The binder covers a mostly hydrophobic face of a helix near the target's N-terminus, along with its acidic rim and a neighbouring helix and loop. The target is a DUF7417 domain-containing protein, and the binder is a helical minibinder of 94 residues.

Target sequence: MSKMGNLVVELIDYESGNLDDTDTLDLFAKLVKSGFAWSLQGHYGRTAQSLINEGWISETGEVLAYP

Starting binder: SNSPAARAQARLDLRRLKMMRRMLRHQIDYLQRKIAAGAPDLARDQRILAIKQRMFAVVDEGIKRGLSIKAVLDQFSDDDNVAFLQIMGPDPPQ

This is the structural model for those sequences.
């Protein structure tokens, strides 16, 4: 399965409530790095910004800490 | 296969496909309203809508046939998957 296909599955799992915190951080890091965080539904941008503000993810999409 | 692990994977794949179908239904409904409201770049929006509608039909058929999520997603190009990620709903908060 392609990298885009894997991302689609991760988004599906996120929407289903089936990602743990580590996988959620990895997903949002990918979304920030690609810019998709700011072009998907609004809740993605709000969550990405909260994760950045709280020091979990950098503004460039690197994970800074895991729980 | 009929192993407990294979049955668990099949149930997970079914839940994933049902969620994807729900997401596509929501996106299609939003995009149809956006087009009806006279949004700019009509040609782009109509192209993306057509892709999403085709993806919905493929996902729906995969559910009916009991396909794995891999078998369904292998039918989509990178351009299809990009269109899935585009125009998903209301703009991000300002």
């Amino acid at each position: 399965m392609s990298k885009m296909g894997n991302l689609v599955v991760e988004l599906i799992d996120y929407e289903s409530g089936n990602l743990d915190d580590t996988d959620t951080l990895d997903l949002f890091a990918k979304l920030v790095k690609s810019g998709f965080a700011w072009s998907l539904q609004g809740h993605y941008g709000r969550t990405a910004q909260s994760l950045i503000n709280e020091g979990w993810i950098s503004e460039t999409g690197e994970v800074l800490a895991y729980p | 296969s009929n192993s407990p692990a294979a049955r668990a994977q099949a149930r997970l794949d079914l839940r994933r496909l049902k969620m994807m179908r729900r997401m596509l239904r929501h996106q299609i409904d939003y995009l149809q309203r956006k087009i009806a409201a006279g949004a700019p770049d009509l040609a782009r929006d109509q192209r993306i809508l057509a892709i999403k509608q085709r993806m919905f039909a493929v996902v729906d058929e995969g559910i009916k046939r009991g396909l794995s999520i891999k078998a369904v997603l292998d039918q989509f190009s990178d351009d299809d998957n990009v269109a899935f990620l585009q125009i998903m709903g209301p703009d991000p908060p300002q």

Every structure here, and every gain, loss or tie in binding, is a computed estimate rather than a measurement. Each round mutates the incumbent, the best design so far, and is judged against it. Mutated residues belong to the binder, and the residues they touch belong to the target.

## Round 1: P90L

P90, in a binder loop, grazes the target's Q41. Would P90L be a step backward?

Prediction: No, more like standing still. Leucine rests against Q41 and Y44, but the binder's M88 loses its packing and backbone hydrogen bond with Q41. These changes may cancel, and the starting design remains the incumbent.

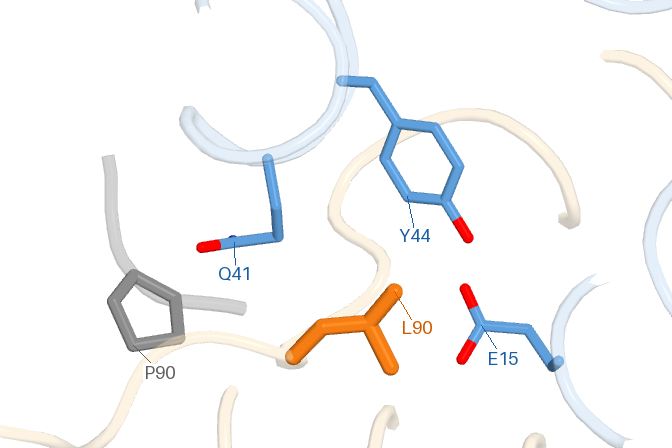
P90L near E15, Q41 and Y44, with the old binder overlaid on the new pose, the old side chain gray, the new one orange and target residues blue. Dashes in these pictures mark polar contacts in a single prediction; only those that persist from model to model count as bonds in the text.

## Round 2: R16Y and M19Q

On binder helix 1, R16 touches V9 and I12 and forms a salt bridge with D13, while M19 lies against I12, E15 and S16. True or false: R16Y with M19Q makes a weaker binder?

Prediction: True, it becomes weaker. Tyrosine contacts V9, I12 and D13 and hydrogen-bonds to the V9 backbone, while glutamine keeps only I12 and S16. Losing the salt bridge is a plausible cause, though either mutation could contribute. Neither is kept.

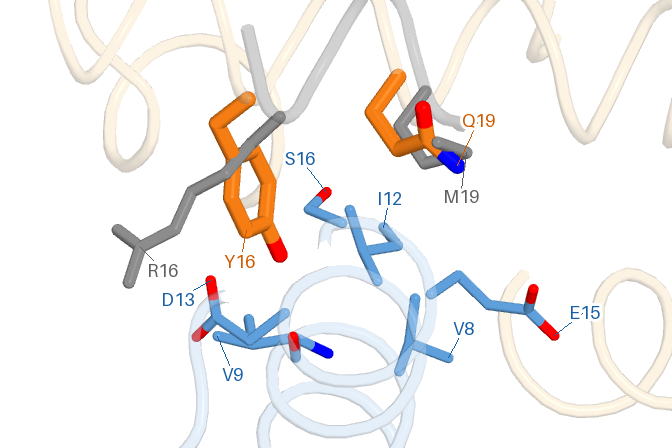
R16Y and M19Q beside target residues V8, V9, I12, D13, E15 and S16.

## Round 3: M23E and P90L

M23, on helix 1, meets I12 and E15, and P90 brushes Q41. Does M23E with P90L damage binding?

Prediction: It does; binding suffers, and the pair is dropped. Glutamate finds no lasting partner, and leucine only skims Q41. Since P90L alone is neutral, suspicion falls on M23E, which removes hydrophobic contact and puts a negative charge near the target's E15.

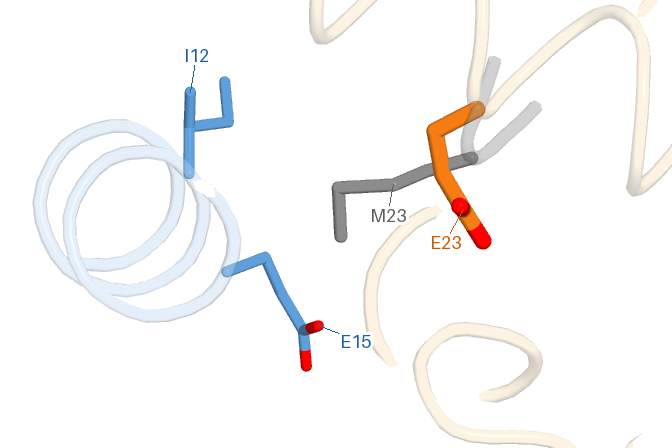
M23E with target residues I12 and E15.

## Round 4: Y30F and A39S

Neither Y30 on helix 1 nor A39 in a loop holds a contact with the target. Would Y30F with A39S set the binder back?

Prediction: No, it stays about level. The new residues also sit clear of the target, probably why removing one hydroxyl and adding another matters little. The incumbent stands.

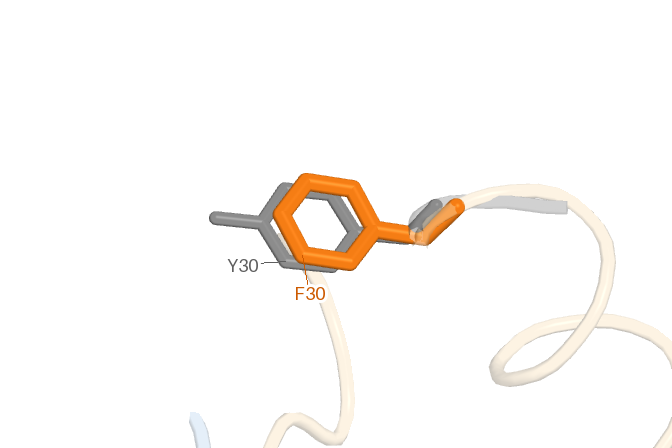
Y30F, with no target residue close enough to draw.

## Round 5: P90V

True or false: P90V, replacing the loop proline that grazes Q41, weakens the binder?

Prediction: False; its binding barely shifts. Valine only brushes the target's S39, suggesting that a small hydrophobic side chain finds little to grip here. Proline stays.

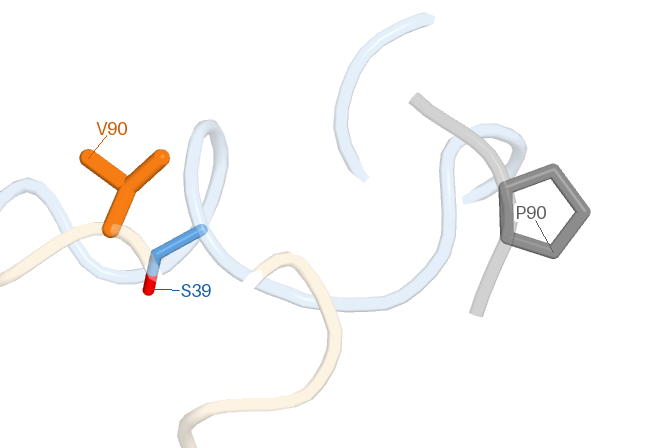
P90V near target residue S39, with the old binder overlaid on the new pose.

## Round 6: L85N

L85, on helix 4, nestles among L11, F36 and L40. Does L85N harm binding?

Prediction: It does; binding suffers badly, and leucine stays. The variant cannot be placed reliably on the target, so its contacts are unknown. A polar amide is probably a poor match for this oily patch, where it would shed water with little chance of replacing its hydrogen bonds.

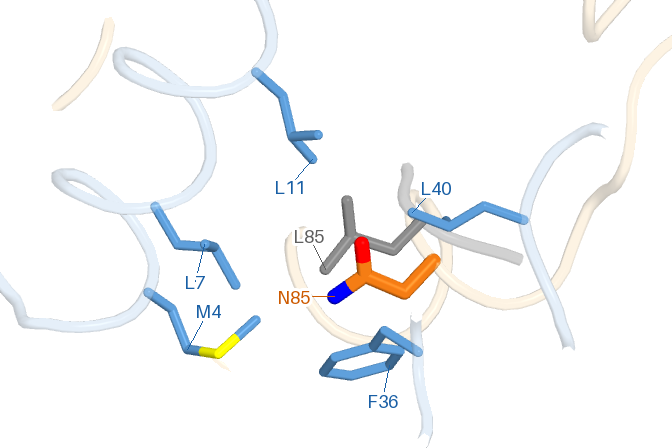
L85N overlaid on the earlier design's pose, among target residues M4, L7, L11, F36 and L40.

## Round 7: M19F and P90N

M19 spans I12, E15 and S16, while P90 sits at the edge of Q41. Would M19F with P90N be a step backward?

Prediction: No, more like marking time. Phenylalanine covers the same residues as methionine, and asparagine hardly reaches Q41. The ring apparently does methionine's job without adding to it, and neither mutation is adopted.

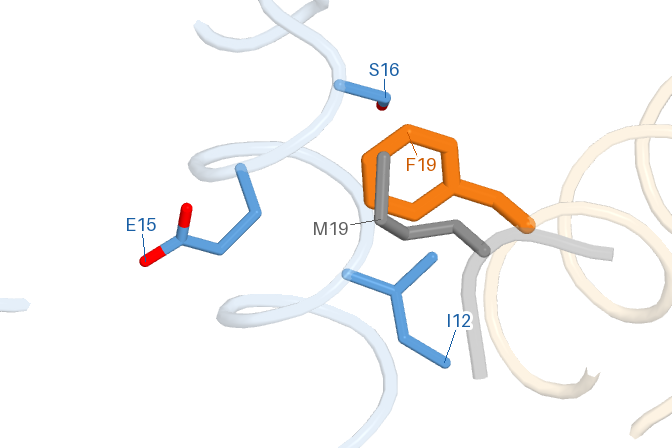
M19F with target residues I12, E15 and S16.

## Round 8: R16H and M23I

R16 pairs with D13 and lies across V9 and I12; M23 touches I12 and E15. True or false: R16H with M23I yields a weaker binder?

Prediction: True, it becomes much weaker, and the incumbent holds. Histidine touches I12 and hydrogen-bonds to D13, but loses V9 and the salt bridge. Isoleucine retains only E15. Shorter and mostly uncharged, histidine seems a poor substitute for arginine, although this round alone cannot separate the mutations.

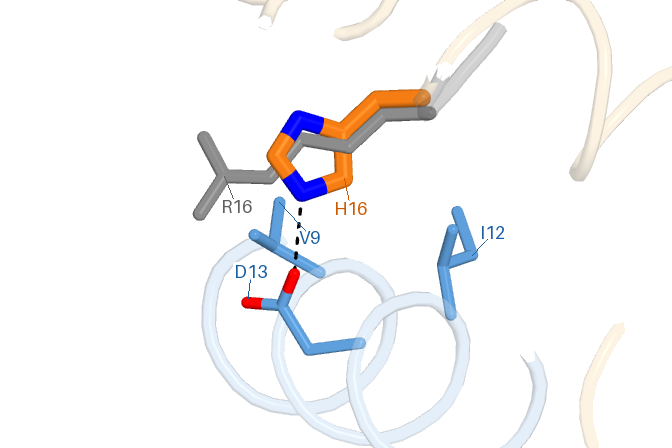
R16H with target residues V9, I12 and D13.

## Round 9: M23I

Does M23I alone, replacing the methionine against I12 and E15, damage binding?

Prediction: It doesn't; binding is stable. Isoleucine keeps both partners, so this position appears to accept another hydrophobic residue more readily than glutamate. That points to R16H, alone or in combination, as the source of the previous round's loss. The incumbent is unchanged.

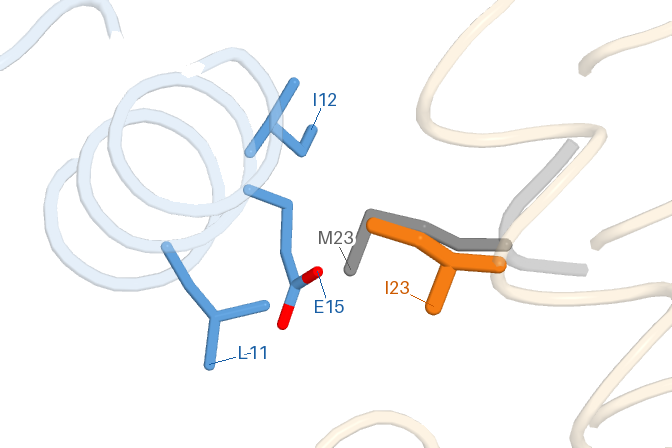
M23I with target residues L11, I12 and E15.

## Round 10: L85F

L85 occupies the patch formed by L11, F36 and L40. Would L85F lose ground?

Prediction: No, but it gains none to speak of, so leucine stays. Phenylalanine keeps those partners and adds M4, L7 and V8. Taken with L85N, this suggests that hydrophobic character matters more here than size. Extra contacts do not guarantee better predicted binding.

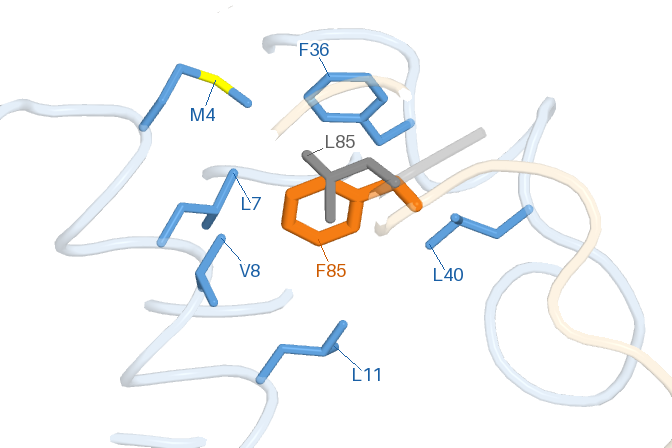
L85F among target residues M4, L7, V8, L11, F36 and L40.

## Round 11: F84K

F84, on helix 4, leans on V8. True or false: F84K weakens the binder?

Prediction: False; binding hardly moves. Lysine makes no lasting contact, while the binder's M20 now reaches V8 and may partly compensate. The ring appears dispensable, though the incumbent keeps it.

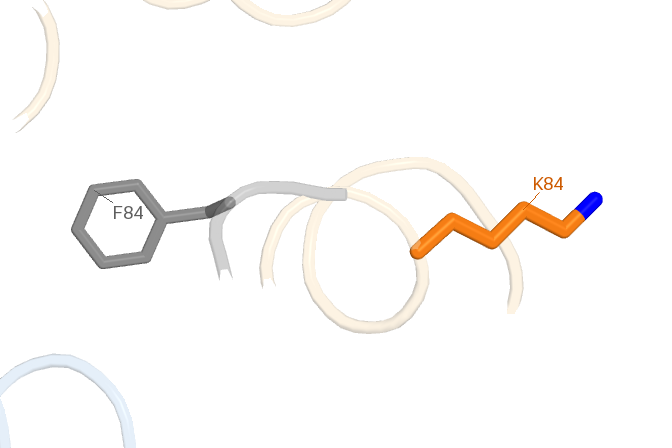
F84K, with the old binder overlaid on the new pose and no target residue close enough to draw.

## Round 12: R16L and P90M

R16 bridges to D13 beside V9 and I12, and P90 lightly touches Q41. Does R16L with P90M hurt binding?

Prediction: It does, severely, and both mutations are discarded. No dependable model of the complex emerges. Other replacements for P90 are tolerated, whereas every variant lacking R16 falls behind, so the missing arginine and its charge are the likelier explanation.

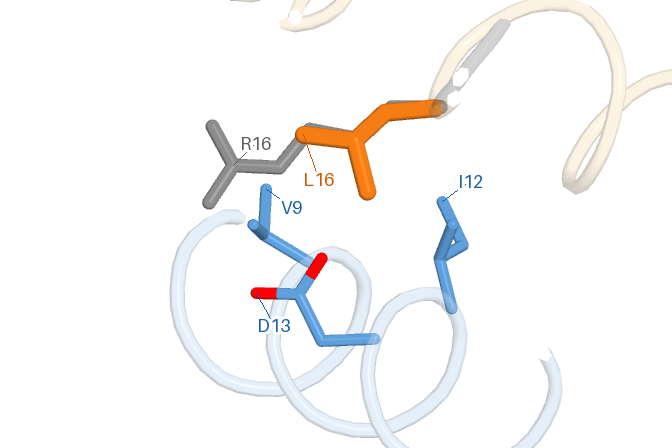
R16L overlaid on the earlier design's pose, near target residues V9, I12 and D13.

## Round 13: M20F

M20, on helix 1, touches only I12. Would M20F be a step backward?

Prediction: No, a step forward. Phenylalanine covers both V8 and I12, a turn apart on the target helix. Its broad, rigid ring probably fits this hydrophobic surface better than flexible methionine does. The M20F variant becomes the incumbent.

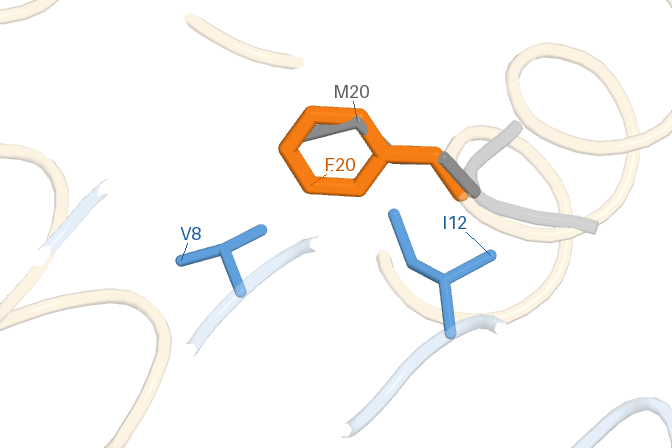
M20F with target residues V8 and I12.

## Round 14: M88W

M88, in the loop after helix 4, rests on L40 and Q41. True or false: M88W makes the incumbent a weaker binder?

Prediction: False, it becomes a stronger one. Tryptophan keeps both partners, reaches L11 and Y44, and has a backbone hydrogen bond with Q41. The binder's D91 also settles against G42. The large indole plausibly fills space between the target's helix and loop, and M88W is carried forward.

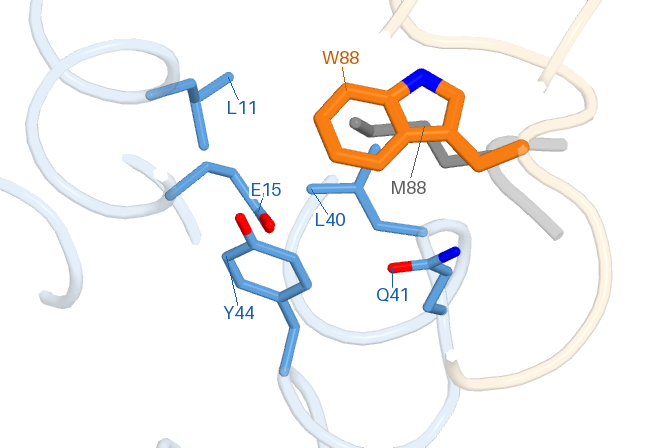
M88W among target residues L11, E15, L40, Q41 and Y44.

## Round 15: L73M and N81L

In the incumbent, L73 on helix 3 touches M1 and G5, and N81 on helix 4 meets M4 and V8. Does L73M with N81L damage binding?

Prediction: It doesn't; binding improves, and both join the incumbent. Methionine adds V8 and V9, while leucine offers a nonpolar surface to M4 and V8. The binder's D78 trades packing against M4 for a hydrogen bond to S2. Better hydrophobic coverage is a likely reason, but neither mutation can be credited separately.

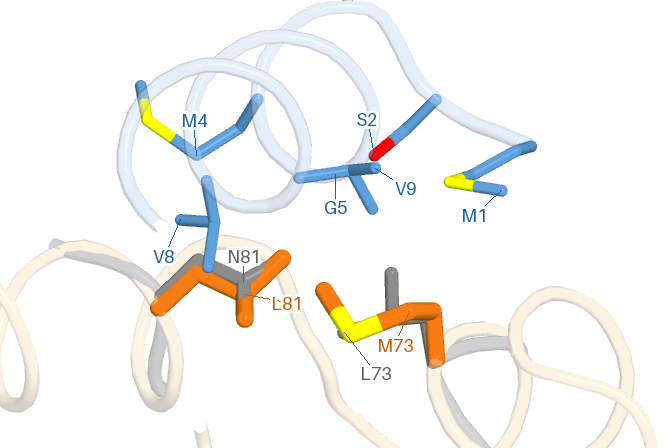
L73M and N81L with target residues M1, S2, M4, G5, V8 and V9.

## Round 16: G89H

G89, in the loop beside the binder's W88, just reaches Q41. Would G89H be a setback?

Prediction: Yes, binding worsens, so glycine stays. Histidine gains hydrogen bonds with Q41, including through the backbone, so the contacts do not explain the loss. Perhaps the loop needs a shape that glycine adopts more easily.

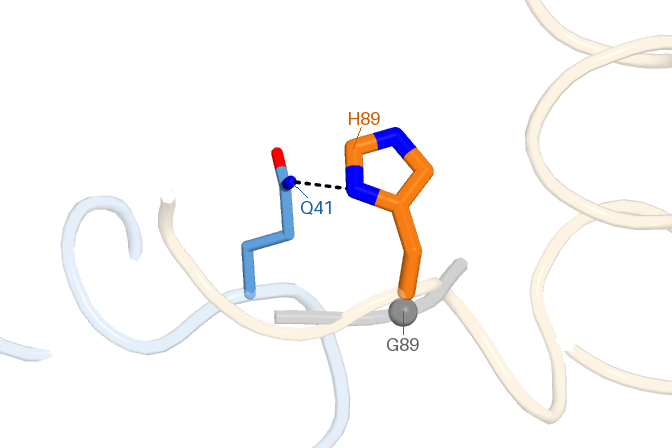
G89H with target residue Q41.

## Round 17: F20I and D78Q

F20 covers V8 and I12, and D78 on helix 4 hydrogen-bonds to S2. True or false: F20I with D78Q weakens the binder?

Prediction: True, it becomes weaker, and neither is kept. Isoleucine reaches only I12, and glutamine loses hold of the target. Giving up V8 plausibly undoes the benefit of M20F, but the lost hydrogen bond may matter too.

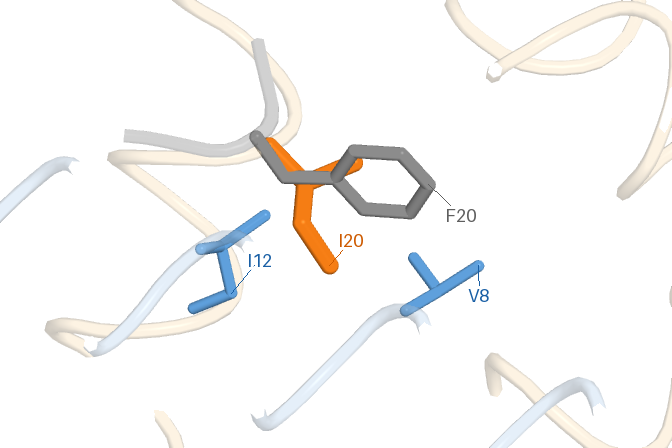
F20I with target residues V8 and I12.

## What this target wants

The best design carries M20F, L73M, N81L and M88W, and is predicted to bind far better than the starting binder, with a confidently modelled interface.

Final binder: SNSPAARAQARLDLRRLKMFRRMLRHQIDYLQRKIAAGAPDLARDQRILAIKQRMFAVVDEGIKRGLSIKAVMDQFSDDDLVAFLQIWGPDPPQ

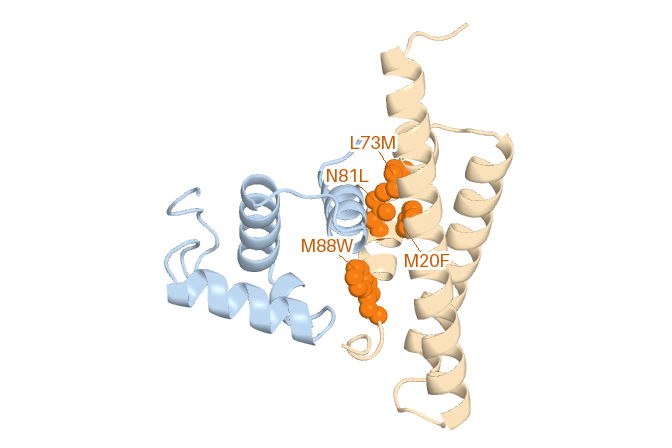
The final complex, with the target pale blue, the binder pale orange and side chains that differ from the start as orange spheres.

The predictions favor broad hydrophobic coverage of the target helix around M4, V8, V9 and I12. On the binder, that means phenylalanine at 20 and, tested only together, methionine at 73 and leucine at 81. The neighbouring target patch of L11, F36, L40 and Y44 favors leucine or phenylalanine at binder position 85 and tryptophan at 88. At the acidic rim, arginine at binder position 16 appears central, combining packing with a salt bridge to the target's D13.

Other binder positions allow some freedom: 19 accepts phenylalanine, 23 isoleucine, 84 lysine and 90 several residues, all without a clear predicted gain. The predictions argue against replacing the binder's R16, placing an acid at 23 near the target's E15, putting a small polar residue at 85, swapping G89 for histidine, or giving up the ring at 20 together with the aspartate at 78.